# Side-chain replacements in a nanobody designed against a MerR family regulator

The starting design was a nanobody modelled with all three complementarity-determining regions (CDRs) against helices and loops of its target, a MerR HTH family regulatory protein from an unclassified Streptomyces.

Target sequence: MDLSDLQSRLWTAQEAAEAAGVEPNTVRNWKYRGHLPQARTESGRPMTTPAGQPLFRATDVIRAERTTRARARRTYGMPATTTV

Starting nanobody: QVQLVESGGGLVQPGGSLRLSCAASGFVDSIIVMGWYRQAPGKQRELVARFSVLGKTSYADSVKGRFTISGDNAKNTVYLQMNSLKPEDTAVYYCNAYLILRSGGRISENYWGQGTQVTVSS

Folding the sequences together gives this model.
Amino acid sequence: MDLSDLQSRLWTAQEAAEAAGVEPNTVRNWKYRGHLPQARTESGRPMTTPAGQPLFRATDVIRAERTTRARARRTYGMPATTTV
Amino acid sequence: QVQLVESGGGLVQPGGSLRLSCAASGFVDSIIVMGWYRQAPGKQRELVARFSVLGKTSYADSVKGRFTISGDNAKNTVYLQMNSLKPEDTAVYYCNAYLILRSGGRISENYWGQGTQVTVSS
Repeated sequence: MDLSDLQSRLWTAQEAAEAAGVEPNTVRNWKYRGHLPQARTESGRPMTTPAGQPLFRATDVIRAERTTRARARRTYGMPATTTV
Repeated sequence: QVQLVESGGGLVQPGGSLRLSCAASGFVDSIIVMGWYRQAPGKQRELVARFSVLGKTSYADSVKGRFTISGDNAKNTVYLQMNSLKPEDTAVYYCNAYLILRSGGRISENYWGQGTQVTVSS
């Protein structure tokens, strides 16, 4: 996947989880711990779905995944992807 | 909507190799994950390999080290390279795409190809 194609994409926690190969609670923990900012409009307002779910930029999800994987060190080997 | 077209199946001897292709068309910008599933006669369909839009891969334990999933984003295509094939790999292989439709409040859907037969026989 080309990262430039991802710059405009916005994901919920569930969509980000599928893309990053993690559980949705992991993505929510990234937000809670400050690794994953909620996407904002040009005016600075937080972006949500119409139902109020927070939206995240795909590029921020990539950064959050890389940051948290590095901290987990090599004790976990290759990350397992949850099948649905 | 998304259409998935598989190709590359066939008959091969044990120890042989095949490369499956799955081309996606339609609303492909909504695809989050593509993958391969297989179903042998009398068995449930099982995940073989998945490939996410972020390049994350995973494999069923039975195929690790033998199968490799890869993607070509410019062609909206995923490939499954199958090496060291065994009779147990005989199945219909289905391409799957998981995507989020934005209309109507972001509905997730799975799309399936028609399947391609892989037969490994001595």

Residues are numbered sequentially along each chain, without an antibody numbering scheme. The nanobody's Ile32, Val53 and Leu54 gathered around target Trp11, with Leu54 also reaching Ala19, Ala20 and Ile62. Its Arg50, Lys56 and Arg106 formed salt bridges with target Glu18, Glu65 and Glu15, respectively.

Each mutant carried one replacement and was compared with the current lead, initially the starting design. All structures and outcomes came from computational prediction and assessment of the interface, and none was measured.

## Tyrosine 98 to phenylalanine

Tyr98, in the nanobody's CDR3, rested against target Glu18. The predicted binding outlook for phenylalanine was negative. The mutant could not be placed reliably on the target. Since only the hydroxyl was removed, that polar group may have suited the acidic surroundings.

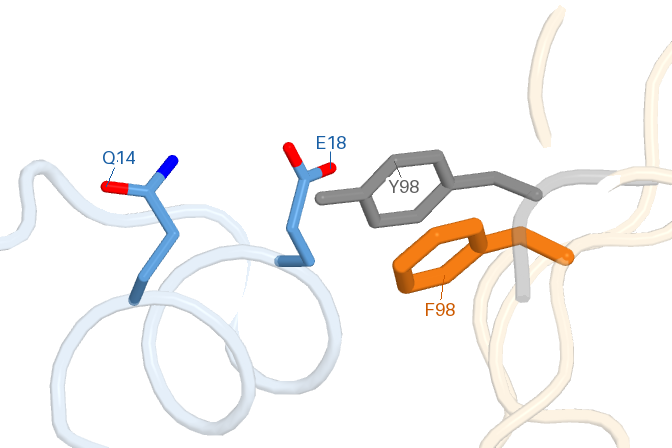
Tyrosine 98 to phenylalanine, with the old side chain in gray, the new one in orange, and target Gln14 and Glu18 in blue. Only one of the repeated predictions is pictured each time, with dashes for its possible hydrogen bonds; the discussion ignores those that don't recur across predictions.

## Isoleucine 100 to leucine

Ile100, also in CDR3, lay against target Glu15. The leucine mutant was classed as likely to reduce affinity. Its binding position was uncertain, but because these side chains share size and hydrophobicity, the position of the branch probably mattered.

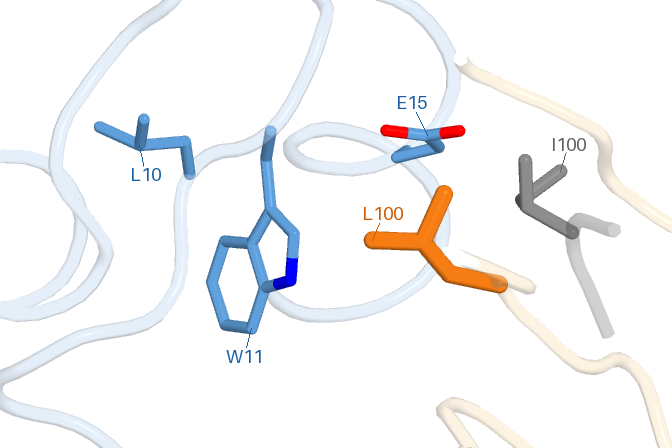
Isoleucine 100 to leucine, with target Leu10, Trp11 and Glu15.

## Lysine 56 to glutamine

In CDR2, Lys56 touched target Ala20 and paired with Glu65, close to the like charge of Arg69. Glutamine was predicted to be detrimental to binding. No dependable model of the complex emerged. Losing the salt bridge plausibly outweighed any relief from repulsion.

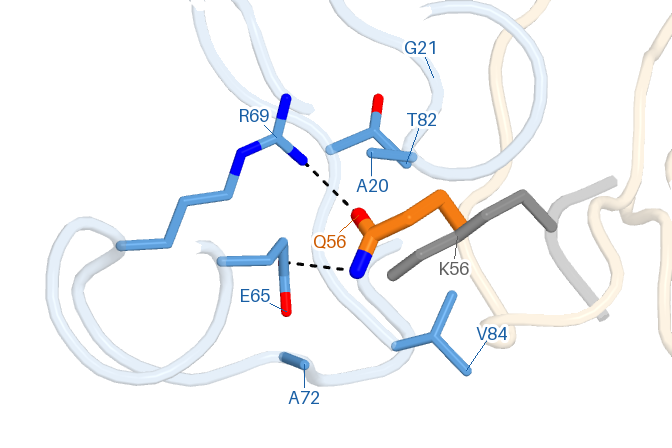
Lysine 56 to glutamine, with target residues including Ala20, Glu65 and Arg69.

## Arginine 50 to glutamate

Arg50 of CDR2 formed a salt bridge with target Glu18. With glutamate in place, predicted binding fell. The new contacts could not be established, although reversing the charge would be expected to turn attraction to Glu18 into repulsion.

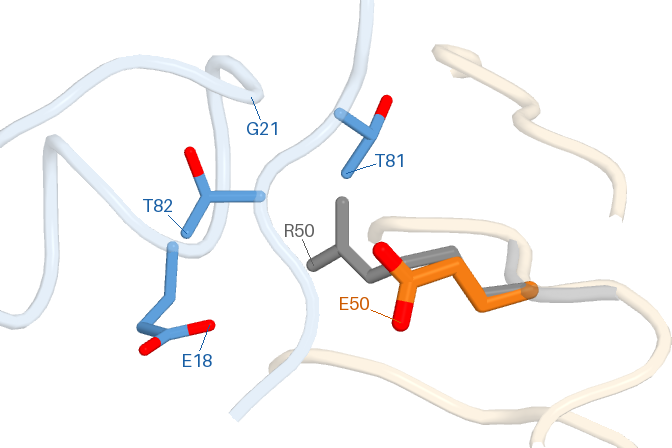
Arginine 50 to glutamate, overlaid on the current lead's pose, with target Glu18, Gly21, Thr81 and Thr82.

## Lysine 56 to arginine

Arginine retained the positive charge through which the nanobody's Lys56 paired with target Glu65, beside Ala20. Against the current lead, this mutant was predicted to be the weaker binder. Its placement was unreliable. Charge alone was apparently insufficient, perhaps because the broader guanidinium group fitted poorly near target Arg69.

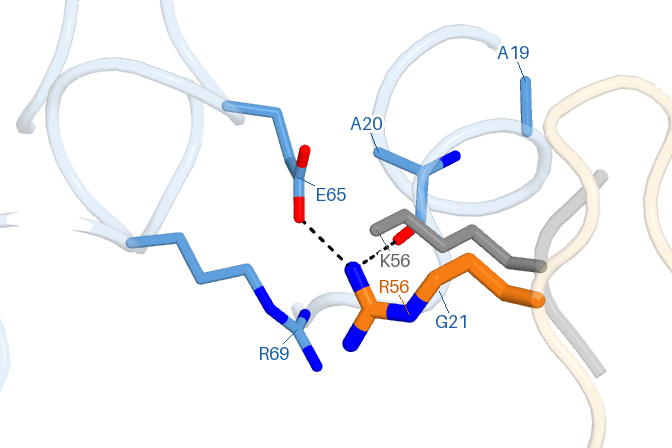
Lysine 56 to arginine, with target residues including Ala20, Glu65 and Arg69.

## Arginine 50 to tyrosine

Tyrosine put a neutral aromatic ring where the nanobody's Arg50 had paired with target Glu18. The computed outlook for binding was unfavorable. Modelling gave no trustworthy arrangement, and the result suggested that bulk and a hydroxyl could not stand in for the charge pair.

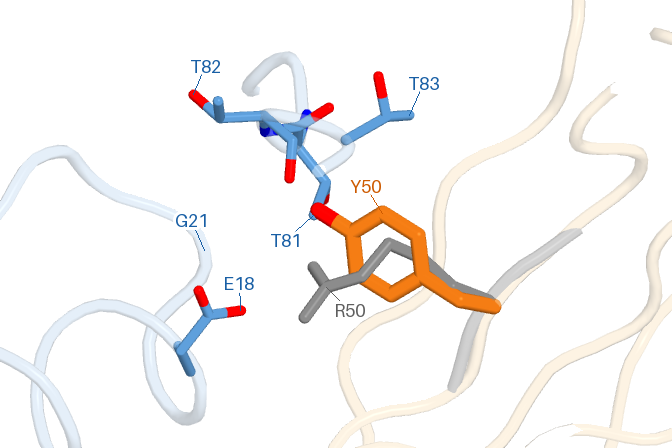
Arginine 50 to tyrosine, overlaid on the current lead's pose, with target residues including Glu18 and Gly21.

## Serine 52 to asparagine

Ser52 of CDR2 sat against target Ala19 and hydrogen-bonded to its backbone. The prediction classed the asparagine mutant as affinity-reducing. Its contacts remained unresolved. Asparagine can also form hydrogen bonds, but may have been too long for so close an approach to the backbone.

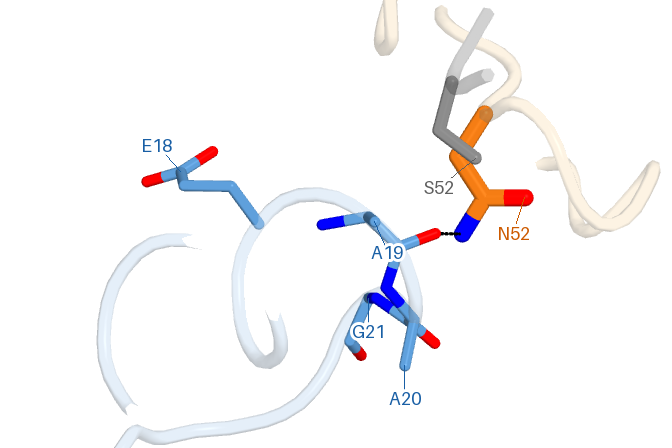
Serine 52 to asparagine, with target Glu18, Ala19, Ala20 and Gly21.

## Lysine 56 to threonine

Threonine introduced a short, branched side chain where the nanobody's Lys56 had met target Ala20 and Glu65. For binding, the replacement was computed to be harmful. No convincing orientation was found. Threonine presumably lacked both the reach and the charge to engage Glu65.

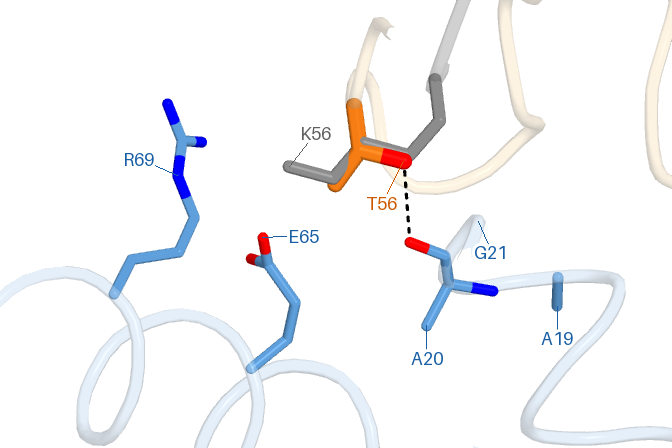
Lysine 56 to threonine, with target residues including Ala20, Glu65 and Arg69.

## Arginine 50 to serine

The nanobody's Arg50, the partner of target Glu18, was exchanged for a small polar residue. With serine in place, modelled binding declined, and the complex was poorly defined. Acidic, aromatic and small polar replacements had all fared worse, pointing to a need for a long, positive side chain.

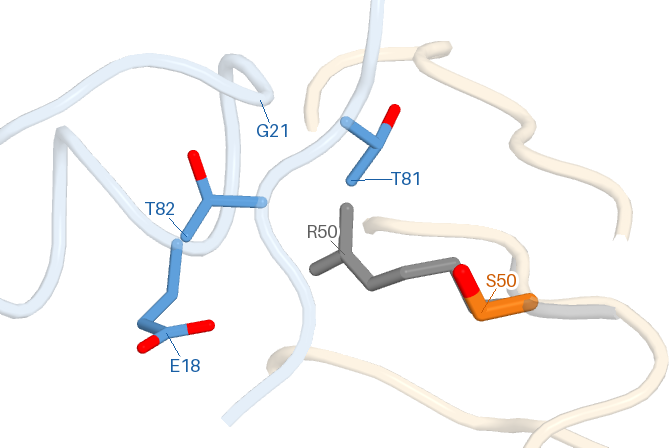
Arginine 50 to serine, overlaid on the current lead's pose, with target Glu18, Gly21, Thr81 and Thr82.

## Serine 52 to alanine

Alanine removed the hydroxyl from the nanobody's Ser52, which had bonded to the backbone of target Ala19. Relative to the current lead, the mutant was expected to bind more weakly. It could not be positioned with confidence. Together with the asparagine result, this suggested that the site needed both small size and a hydrogen-bonding group.

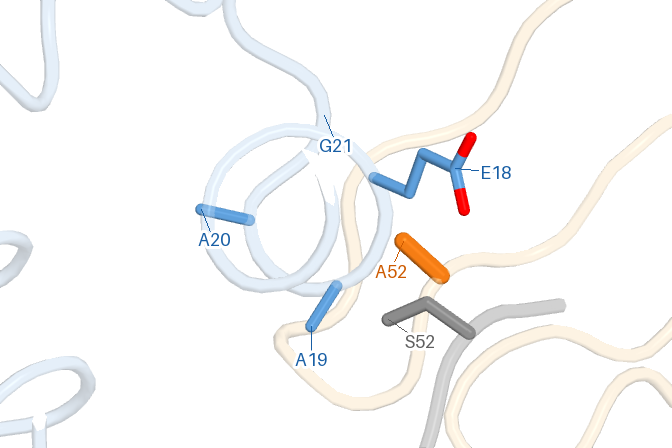
Serine 52 to alanine, with target Glu18, Ala19, Ala20 and Gly21.

## Tyrosine 98 to proline

Proline replaced the nanobody's Tyr98, which had leaned on target Glu18. Its predicted binding outlook was negative, and the starting design remained the current lead. No reliable contacts could be assigned. Proline lacks the aromatic ring and hydroxyl, and may also have distorted the backbone at the base of CDR3.

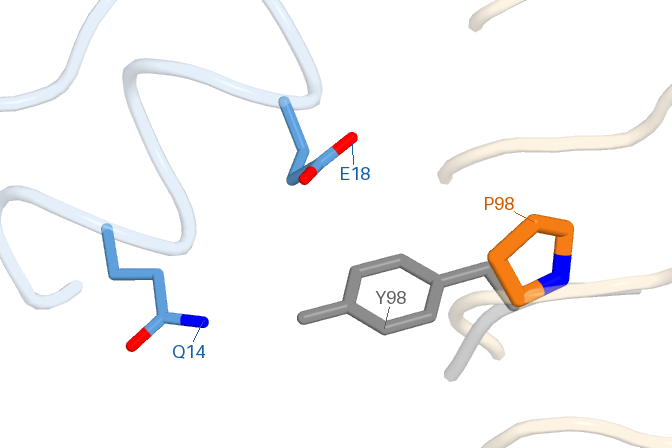
Tyrosine 98 to proline, overlaid on the current lead's pose, with target Gln14 and Glu18.

## Isoleucine 31 to phenylalanine

Ile31 of CDR1 hydrogen-bonded through its backbone to target Arg9. The phenylalanine mutant was classed as strongly affinity-enhancing in the prediction and became the current lead.

Phe31 itself only grazed Arg9. Elsewhere, the nanobody's Ile32 and Tyr98 gained contact with target Glu15, and its Ser108 formed a hydrogen bond to the same residue. Meanwhile, nanobody Asp29 lost its backbone bond to target Arg9, Val53 left target Met1, and Lys56 left target Ala20. The ring's own contacts did not explain the gain. It may have acted indirectly, settling CDR1 so that the nanobody engaged Glu15 more fully.

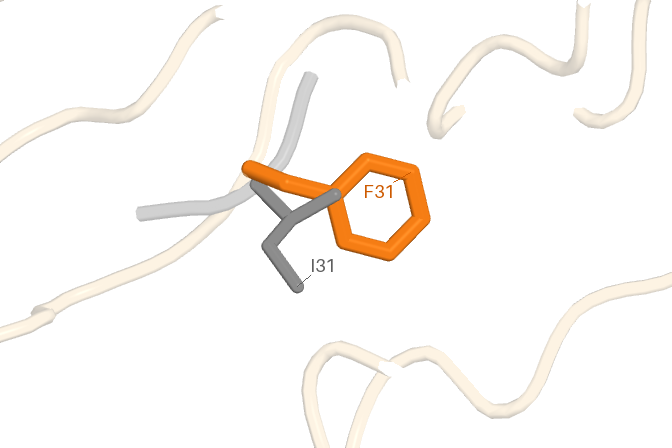
Isoleucine 31 to phenylalanine, with no target residue near enough to be drawn.

## Arginine 106 to histidine

In the current lead, Arg106 of CDR3 formed a salt bridge with target Glu15 and a hydrogen bond to the backbone of Leu10. Histidine was predicted to be beneficial for binding, and was carried forward alongside Phe31.

His106 hydrogen-bonded to target Glu15 and nestled against Glu15, Thr49 and Leu55, while the nanobody's Lys56 regained contact with target Ala20. The compact ring probably repaid the lost salt bridge and backbone bond by combining closer packing with a polar link to Glu15.

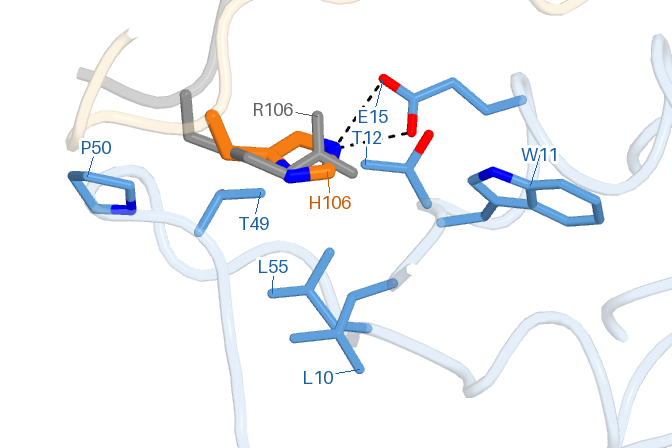
Arginine 106 to histidine, with target residues including Leu10, Glu15, Thr49 and Leu55.

## Phenylalanine 31 to lysine

The nanobody's Phe31 made only glancing contact with target Arg9. With lysine in place, predicted binding fell sharply, and Phe31 was retained. The mutant had no well-defined binding position. A positive charge near Arg9 may have been repelled, or CDR1 may have depended on a hydrophobic residue here, with phenylalanine serving better than isoleucine.

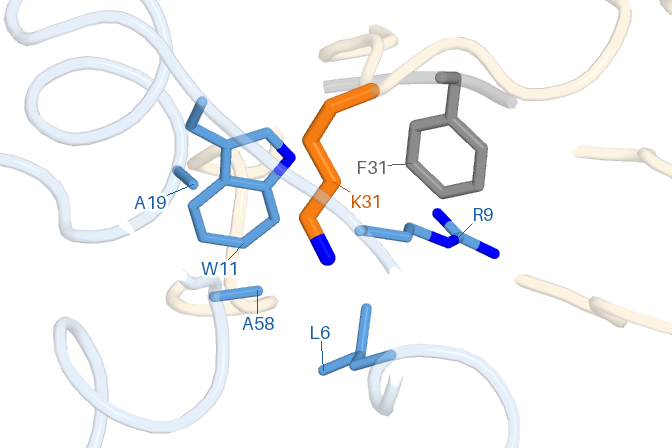
Phenylalanine 31 to lysine, overlaid on the current lead's pose, with target residues including Leu6, Arg9 and Trp11.

## Serine 108 to lysine

Ser108 of CDR3 touched target Glu15 and hydrogen-bonded to it. Compared with the current lead, the lysine mutant was predicted to be a far weaker binder and was not kept. Its interface could not be modelled reliably. Although lysine complements glutamate in charge, it was probably too long for a position where serine already reached Glu15.

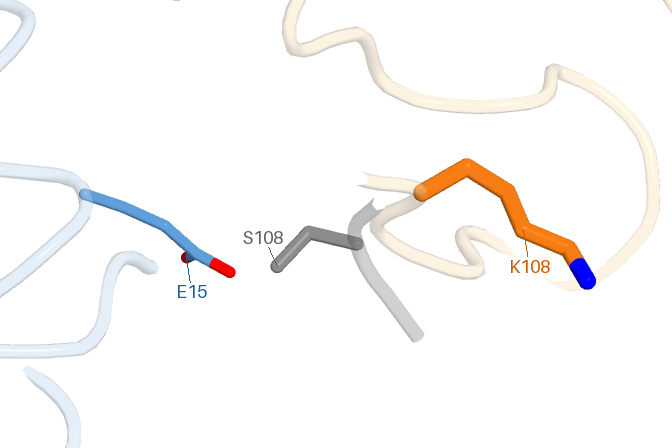
Serine 108 to lysine, overlaid on the current lead's pose, with target Glu15.

## Histidine 106 to valine

The nanobody's His106 hydrogen-bonded to target Glu15 and lay against Thr49 and Leu55. The computed binding outlook for valine was strongly negative, so histidine stayed. Val106 kept only the contact with Leu55. A short nonpolar side chain cannot bond to Glu15 as arginine and histidine had, which, with the reduced packing, probably accounted for the loss.

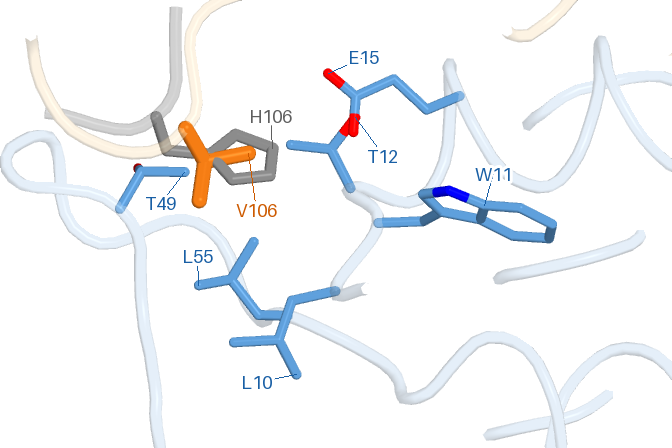
Histidine 106 to valine, with target residues including Glu15, Thr49 and Leu55.

## The final design and the target's preferences

The best design combined isoleucine 31 to phenylalanine with arginine 106 to histidine. It was predicted to bind far better than the starting nanobody, and its interface was modelled with confidence.

Final nanobody: QVQLVESGGGLVQPGGSLRLSCAASGFVDSFIVMGWYRQAPGKQRELVARFSVLGKTSYADSVKGRFTISGDNAKNTVYLQMNSLKPEDTAVYYCNAYLILRSGGHISENYWGQGTQVTVSS

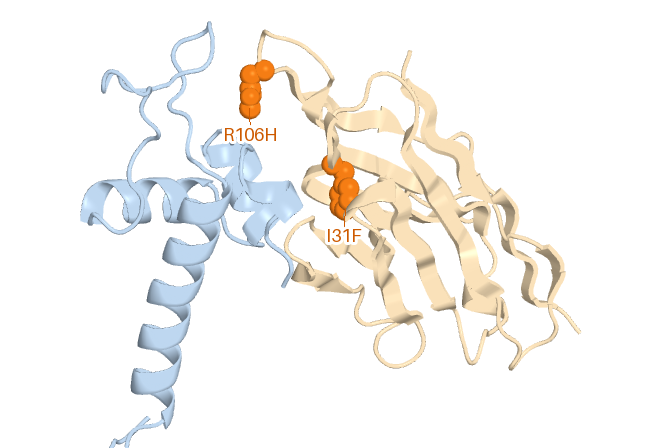
The whole final complex, with the target in pale blue, the nanobody in pale orange, and the changed side chains, Phe31 and His106, as orange spheres.

The predictions favored a binder that met the target's glutamates with side chains of suitable shape as well as chemistry. Target Glu18 was best served by arginine at nanobody position 50, and Glu65 by lysine at 56. Around target Glu15, the preference was for compact hydrogen-bonding residues, histidine at 106 and serine at 108, supported by tyrosine at 98 and isoleucine at 100. Serine at 52 suited the close approach to the backbone of target Ala19.

The nanobody's Ile32, Val53 and Leu54 maintained hydrophobic contact with target Trp11, its Val33 lay against Glu18, and its Ser30 hydrogen-bonded to Arg9, although none of these positions was varied. Phenylalanine was strongly favored at nanobody position 31 despite scarcely meeting the target.

The predictions argued against removing the positive charges at 50 and 56, dropping the hydroxyls at 52 and 98, placing lysine at 31 or 108, or leaving 106 without a polar group for Glu15. Even conservative exchanges, lysine to arginine at 56 and isoleucine to leucine at 100, were disfavored, suggesting that matching charge or hydrophobicity was not enough unless the geometry also fitted.